# A nanobody against a Streptomyces SH3 domain-containing protein

The nanobody covers a surface of strands, loops and a short helix on this SH3 domain-containing protein from Streptomyces. The surface offers a pair of valines, two aspartates, some aromatic side chains and exposed loop backbone.

Target: MKLKKALVSITATTAALGGFTIGGATPASAAGYGCGSVGRNISDAVHKVVVGDMLNGPSASCRQTRSVASGTTFYAWCGVYNKHGNLWVYGRTSDDSTGWIYSQDLTKESGSVKIC

Starting nanobody: EVQLLESGGGEVQPGGSLRLSCAASGFTVSSDAMSWYRQAPGKQREWVSTITSDGTTNYAESVKGRFTISRDNAKNTLYLQMSSLRAEDTAVYYCARRLSRREIGLSPEKLYVWGQGTLVTVKP

Co-folded model of the target and the binder:
């Protein structure tokens, strides 16, 4: 029997980076990024949406502002690790809607996402 | 209690077909988004396909037209039908469950559940 294991690409904490690969250690701070926050356009990364829960902040407790269809292009501008160690990515869909998507709900196509 | 058990991997020649299964226990496969991912040796894990709770399917461009995701609610099982297999499809394939935010009470560490993986090898 193969070992039953949830594979998280990064060995740190309970944060899961499934189909989303992040290089380096990011001891991220969510300081200044709560619900209602906006991020910064500082990366040229391109992602594709797997699950399109777009929220108004980098936490599962924030308000969902849109439902984005799976397969939609998401231009990823910056990311934060929230207080649970979960990476959330701020950016824009191809129709210019902006918001935060949980990193495991995205898949990377190109580029790298800088920390906000 | 919650488990995802993949099976159906193996060796196959180029152009061949395989069907992967992911047997779920502890939840109903139709209630959450379910996905297949794969990871080739020395490479990053990549998304393959998703079926959302409403049955909408989406695929990575590299597998469109060759792979089909489906589920059988009576057997509580997710499937990946793979056809026209190529050497670059060689990887460990994982199924993954993505929980609805409403059902988990906003506990972000429990958004994803992963299986152990099943190896697919495409050999000449």

Numbering runs sequentially along each chain, without an antibody scheme. The binder's W47 and CDR2 lie over target V50 and S70, while CDR3 reaches across target D53, Y102 and D105 to the surrounding loops. All structures, gains and losses described here are computed, not measured. Each design is made from the current lead, initially the starting nanobody.

## CDR3 at the target's helix and aspartates

The first design is T52->I/Y112->G. Binder T52 has no lasting contact, while Y112 rests against target Y102, Q104 and D105, hydrogen bonding to D105 and the Q104 backbone. The design is predicted to bind much more weakly, and it cannot be placed reliably on the target. Losing the tyrosine is the likelier cause, though the edits are not separated.

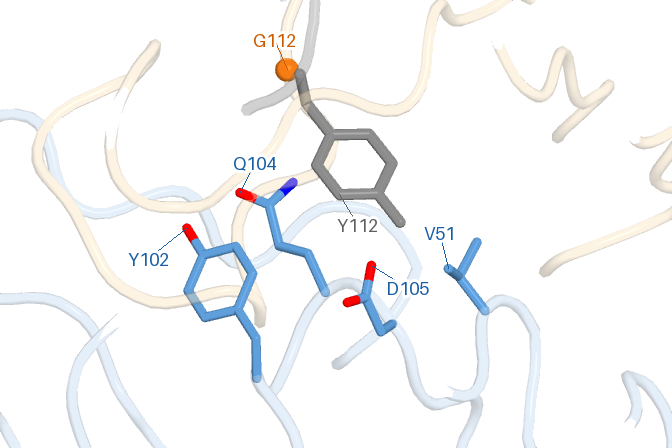
Y112->G laid onto the earlier pose, with the old side chain gray, the new residue orange and target V51, Y102, Q104 and D105 blue. Only one of the repeated predictions is pictured each time, with dashes for its possible hydrogen bonds; the description keeps to bonds found in a majority of the models.

L106->Y/Y112->S replaces the same helix-facing tyrosine along with a CDR3 leucine that has no regular partner. Predicted binding is again far weaker, with no dependable binding geometry. Serine keeps a hydroxyl but is probably too short to put it in the same place.

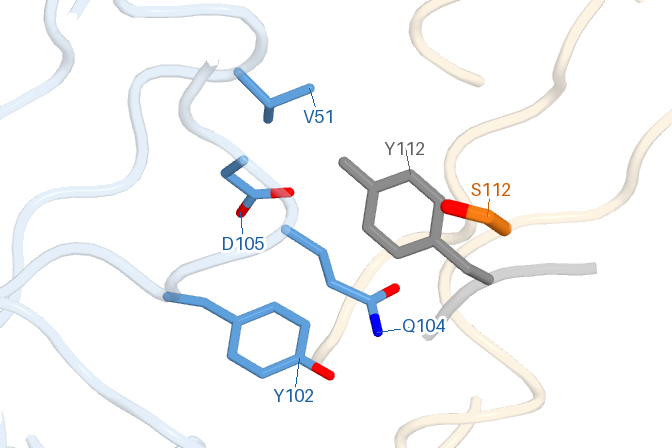
Y112->S beside target V51, Y102, Q104 and D105.

Y112->T changes only the residue lying against target Y102 and the helix. This design is also predicted to bind much more weakly, and its position is uncertain. Here the tyrosine's replacement alone is responsible, presumably because threonine supplies neither the ring's broad face nor its reach.

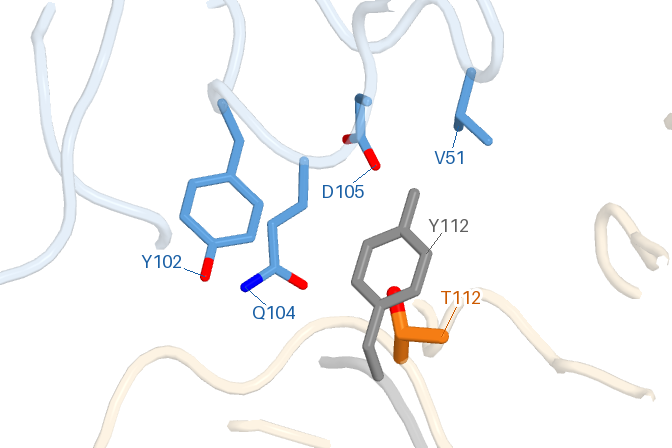
Y112->T with target V51, Y102, Q104 and D105.

R98->N/L111->V alters an arginine that touches target V51 and forms salt bridges with D53 and D105, plus a leucine that meets target Y102. Modelled binding is far weaker, leaving no trustworthy contacts to inspect. A short, neutral asparagine cannot make those salt bridges, although the smaller valine may also contribute.

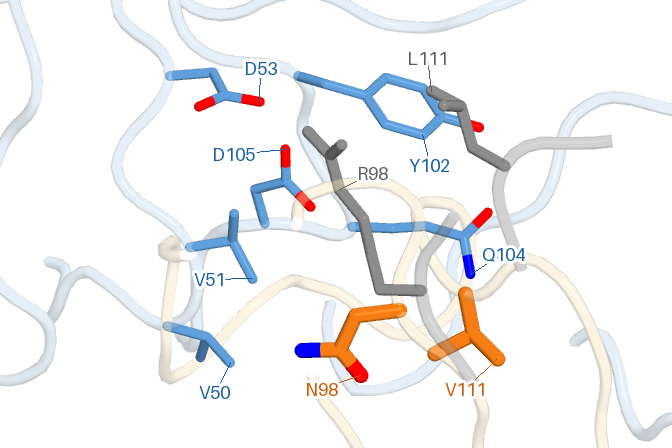
R98->N/L111->V laid onto the earlier pose, with target V50, V51, D53, Y102, Q104 and D105.

L111->F/Y112->A changes both residues that touch target Y102, in effect moving the aromatic ring back by one position. The pair is predicted to bind much more weakly, without a well-defined complex. A neighbouring ring apparently cannot stand in for the tyrosine and its hydrogen bonds.

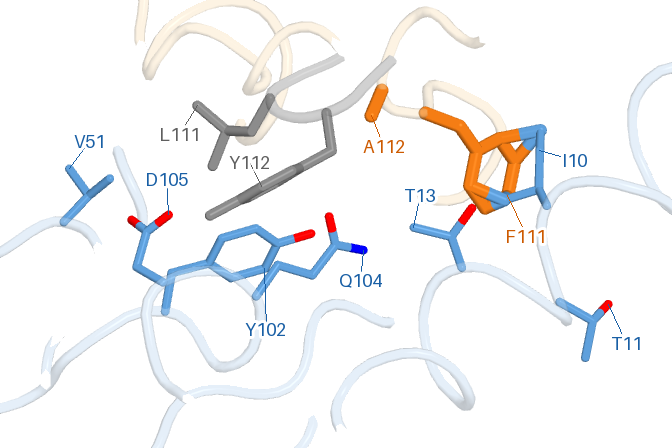
L111->F/Y112->A with target residues including V51, Y102, Q104 and D105.

In R98->Y/L111->N, an aromatic replaces the arginine bridging the target aspartates, and an amide replaces the leucine on target Y102. Expected binding falls steeply, and the binder's placement is unresolved. The likely costs are lost charge pairing and poorer nonpolar contact, in unknown proportion.

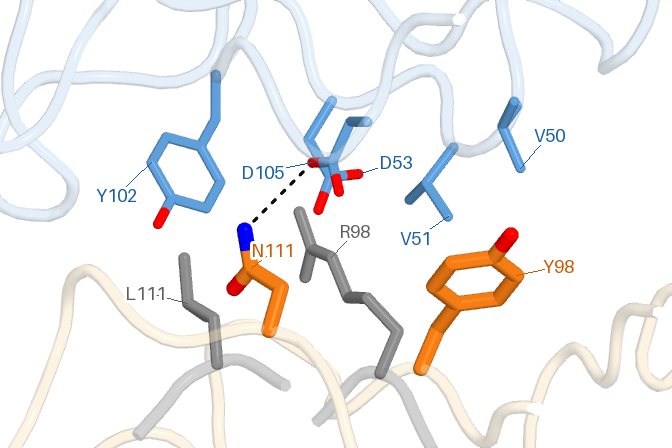
R98->Y/L111->N near target V50, V51, D53, Y102 and D105.

## CDR3 between the aspartates and the target's loops

R98->Y/P108->R removes the same salt-bridging arginine and puts another in place of the proline that sits against target H84 and N86. It is predicted to bind far more weakly, with no reliable pose. A positive charge elsewhere in CDR3 seems to be no substitute, and removing proline may also loosen the loop.

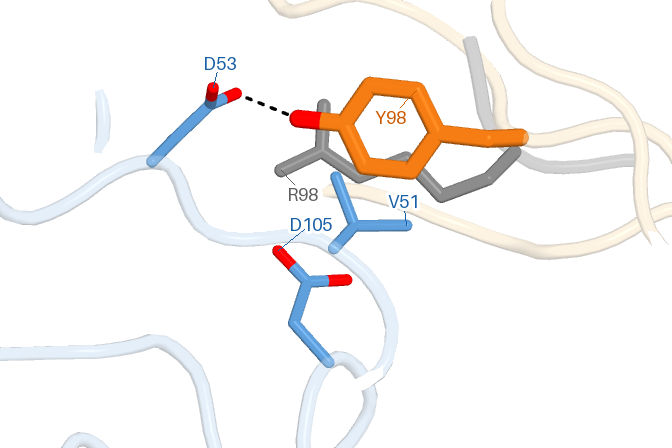
R98->Y with target V51, D53 and D105.

R98->E/R101->K edits both arginines near target D53. Binder R101 also touches target L55 and hydrogen bonds to the backbone of A60 and C62. Predicted binding is much weaker, and no clear arrangement emerges. Glutamate facing two aspartates would probably be repelled, so this says little about the lysine.

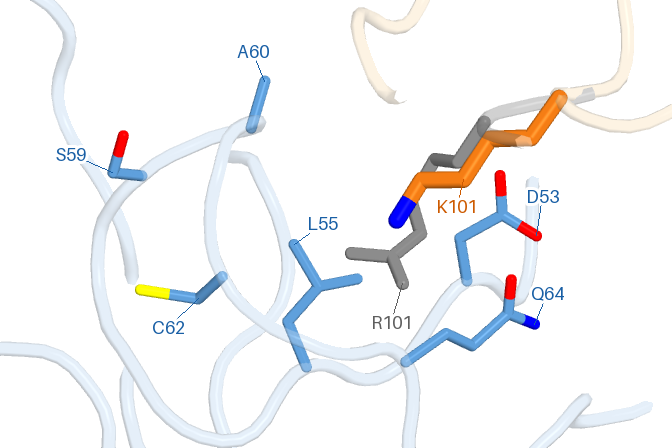
R101->K among target D53, L55, S59, A60, C62 and Q64.

R98->M/R101->T puts neutral side chains at these two sites, where the arginines held the target's aspartates and loop backbone. The design is predicted to bind more weakly, though the drop is less severe. Its pose remains uncertain, but methionine plausibly keeps some of arginine's bulk while forfeiting the salt bridges.

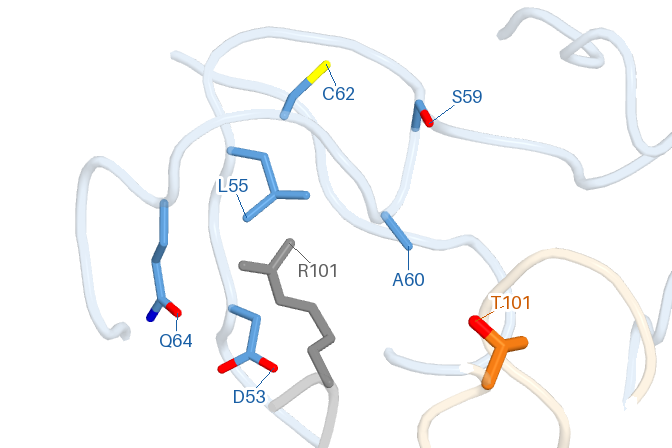
R101->T laid onto the earlier pose, with target D53, L55, S59, A60, C62 and Q64.

R98->S/P108->I exchanges the aspartate-bridging arginine for serine and the proline by target H84 and N86 for isoleucine. Computed binding is weaker, again without a credible pose. Every design lacking binder R98 has lost ground, which suggests that it matters, although it is never edited alone.

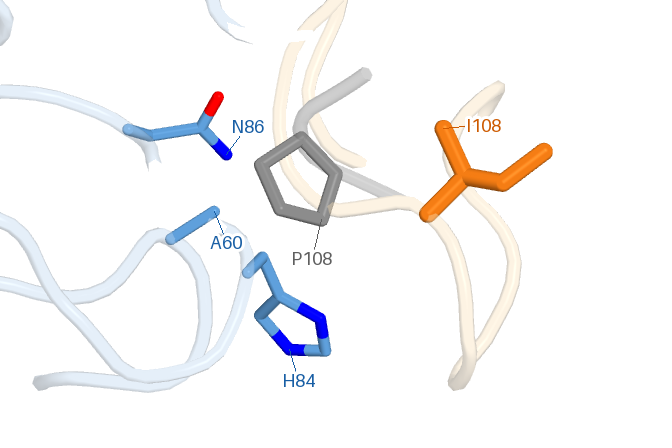
P108->I laid onto the earlier pose, beside target A60, H84 and N86.

## CDR2 and the helix contact

N58->M/Y112->H replaces a CDR2 asparagine that hydrogen bonds to the backbone of target S70, together with the tyrosine at the target's helix. This design is predicted to bind more weakly. In a shifted pose, M58 meets target V49, V50, S70 and G71, and CDR3 gains contacts with target A60 and D105. Binder H112 still touches target Y102 and Q104, but neither edited position keeps its hydrogen bonds. The added contact apparently does not repay that loss.

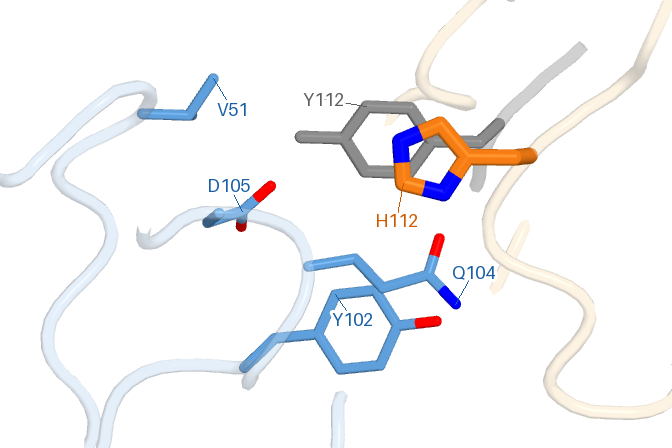
Y112->H beside target V51, Y102, Q104 and D105.

## CDR3 near target N86

E109->D/K110->F is still built on the starting nanobody, where E109 only grazes target N86 and K110 has no persistent contact. It is predicted to bind more tightly and becomes the current lead. The binder shifts, with D109 hydrogen bonding to target N82, N86 and W88, and F110 settling against target L55, A60, W88 and Y102. Binder R98 and L111 let go of target V51 and Y102, respectively. Covering a hydrophobic patch with phenylalanine is an appealing explanation, but the aspartate may share the credit.

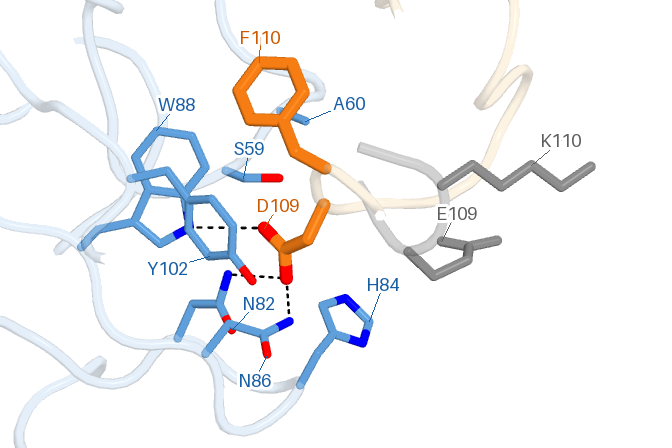
E109->D/K110->F, with the old binder laid onto the new pose, near target A60, N82, N86, W88 and Y102.

D109->E/V113->E restores glutamate where aspartate bonds to target N82, N86 and W88, and changes a valine with no stable target contact. Predicted binding tightens, making this the current lead. Binder E109 keeps only target N86 of those partners, and E113 finds none. As the pose adjusts, binder R101 gains contact with target D53 and Q64, and binder F110 with target D53. The edited residues' contacts do not explain the gain, but the aspartate's extra hydrogen bonds appear dispensable.

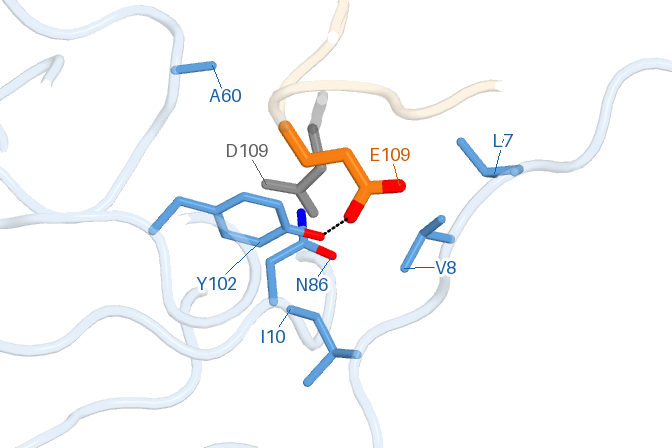
D109->E, with the old binder laid onto the new pose and target residues including A60, N86 and Y102.

## The target's valine pair

S35->I changes a CDR1 serine that only brushes target V50. The design is predicted to bind more tightly and takes over as the current lead. Isoleucine lies against both target V50 and V51, probably giving these nonpolar side chains better cover than serine could. The pose shifts too: binder W47 reaches target S70 and G71, and binder T50 trades its packing against target V50 for a hydrogen bond to that residue's backbone. Binder N58 loses a hydrogen bond to target S70, and binder R101 its contact with target D53.

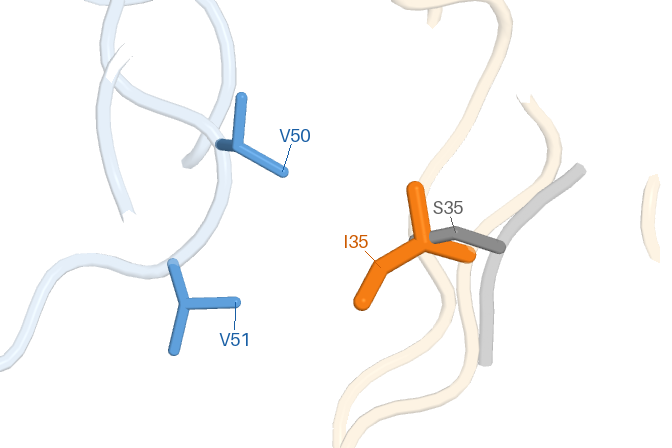
S35->I beside target V50 and V51.

A33->Y/T50->M enlarges two nearby residues. Binder A33 touches target V51, while T50 touches target S70 and bonds to the V50 backbone. Modelled binding is weaker, so neither edit is kept. Y33 still meets target V51 and M50 meets target V50 and S70, but the hydrogen bond is gone, and binder W47 moves from target S70 and G71 to K48. The lost bond or the added bulk could account for the decline.

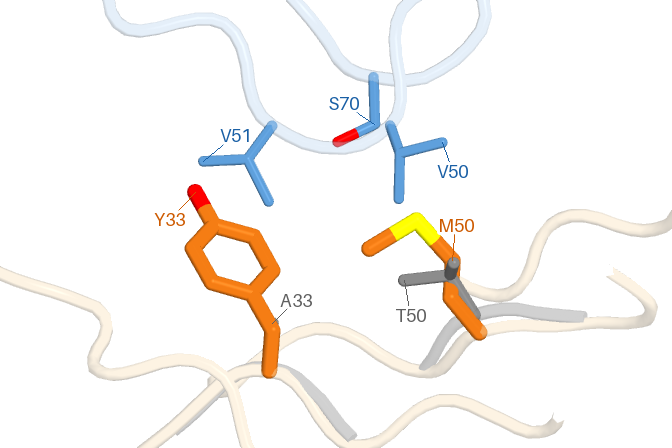
A33->Y/T50->M, with the old binder laid onto the new pose, at target V50, V51 and S70.

## The loop around target A60

L99->P/R101->K changes a leucine with no sustained target contact and an arginine that now touches target A60 and bonds to its backbone. The design is predicted to bind more tightly, and both edits are kept. K101 hydrogen bonds to the backbone of target A60 and C62 and lies along L55 and Q64. Target D53 gains packing from binder R98 and loses it from F110. Lysine may fit this loop better, or proline may stiffen CDR3 in a useful shape. The result also points to glutamate as the likelier problem in R98->E/R101->K.

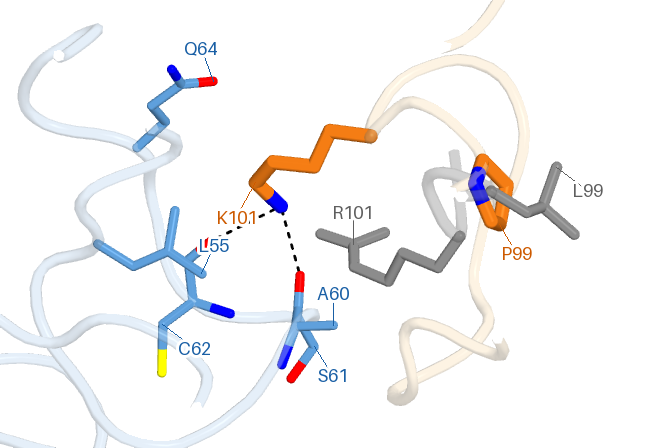
L99->P/R101->K, with the old binder laid onto the new pose, by target L55, A60, S61, C62 and Q64.

## The interface as a whole

This last lead is the best design overall. It carries S35->I/L99->P/R101->K/K110->F/V113->E and is predicted to bind much more tightly than the starting nanobody, with a confidently modelled interface.

Final nanobody: EVQLLESGGGEVQPGGSLRLSCAASGFTVSSDAMIWYRQAPGKQREWVSTITSDGTTNYAESVKGRFTISRDNAKNTLYLQMSSLRAEDTAVYYCARRPSKREIGLSPEFLYEWGQGTLVTVKP

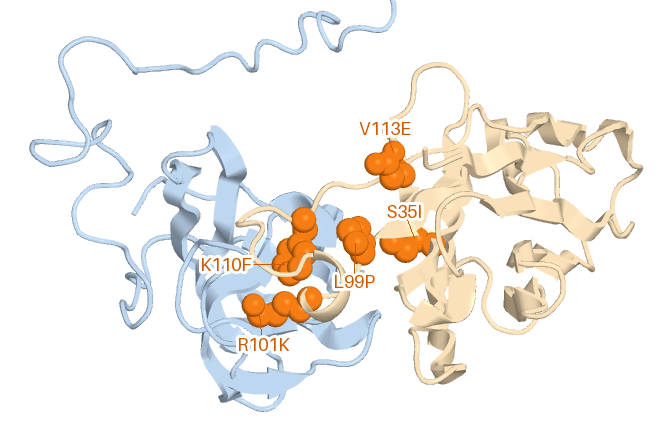
The final complex, with the target pale blue, the binder pale orange and side chains that differ from the start as orange spheres.

The predictions favor two anchors in the binder's CDR3: tyrosine at 112, lying against target Y102 and hydrogen bonding to the helix, and arginine at 98, pairing with target D53 and D105. Small residues at 112 and neutral or acidic ones at 98 are best avoided, though the evidence for 98 comes only from paired edits.

Around those anchors, the predictions favor nonpolar cover, with isoleucine at binder position 35 over the target's valines and, less directly established, phenylalanine at 110 against target W88 and Y102. A long, positive side chain at binder position 101 appears to suit the target backbone at A60 and C62, and either acidic residue at 109 can reach target N86. Beside the valine pair, the models prefer the binder's small A33 and hydrogen-bonding T50 to enlarging both together.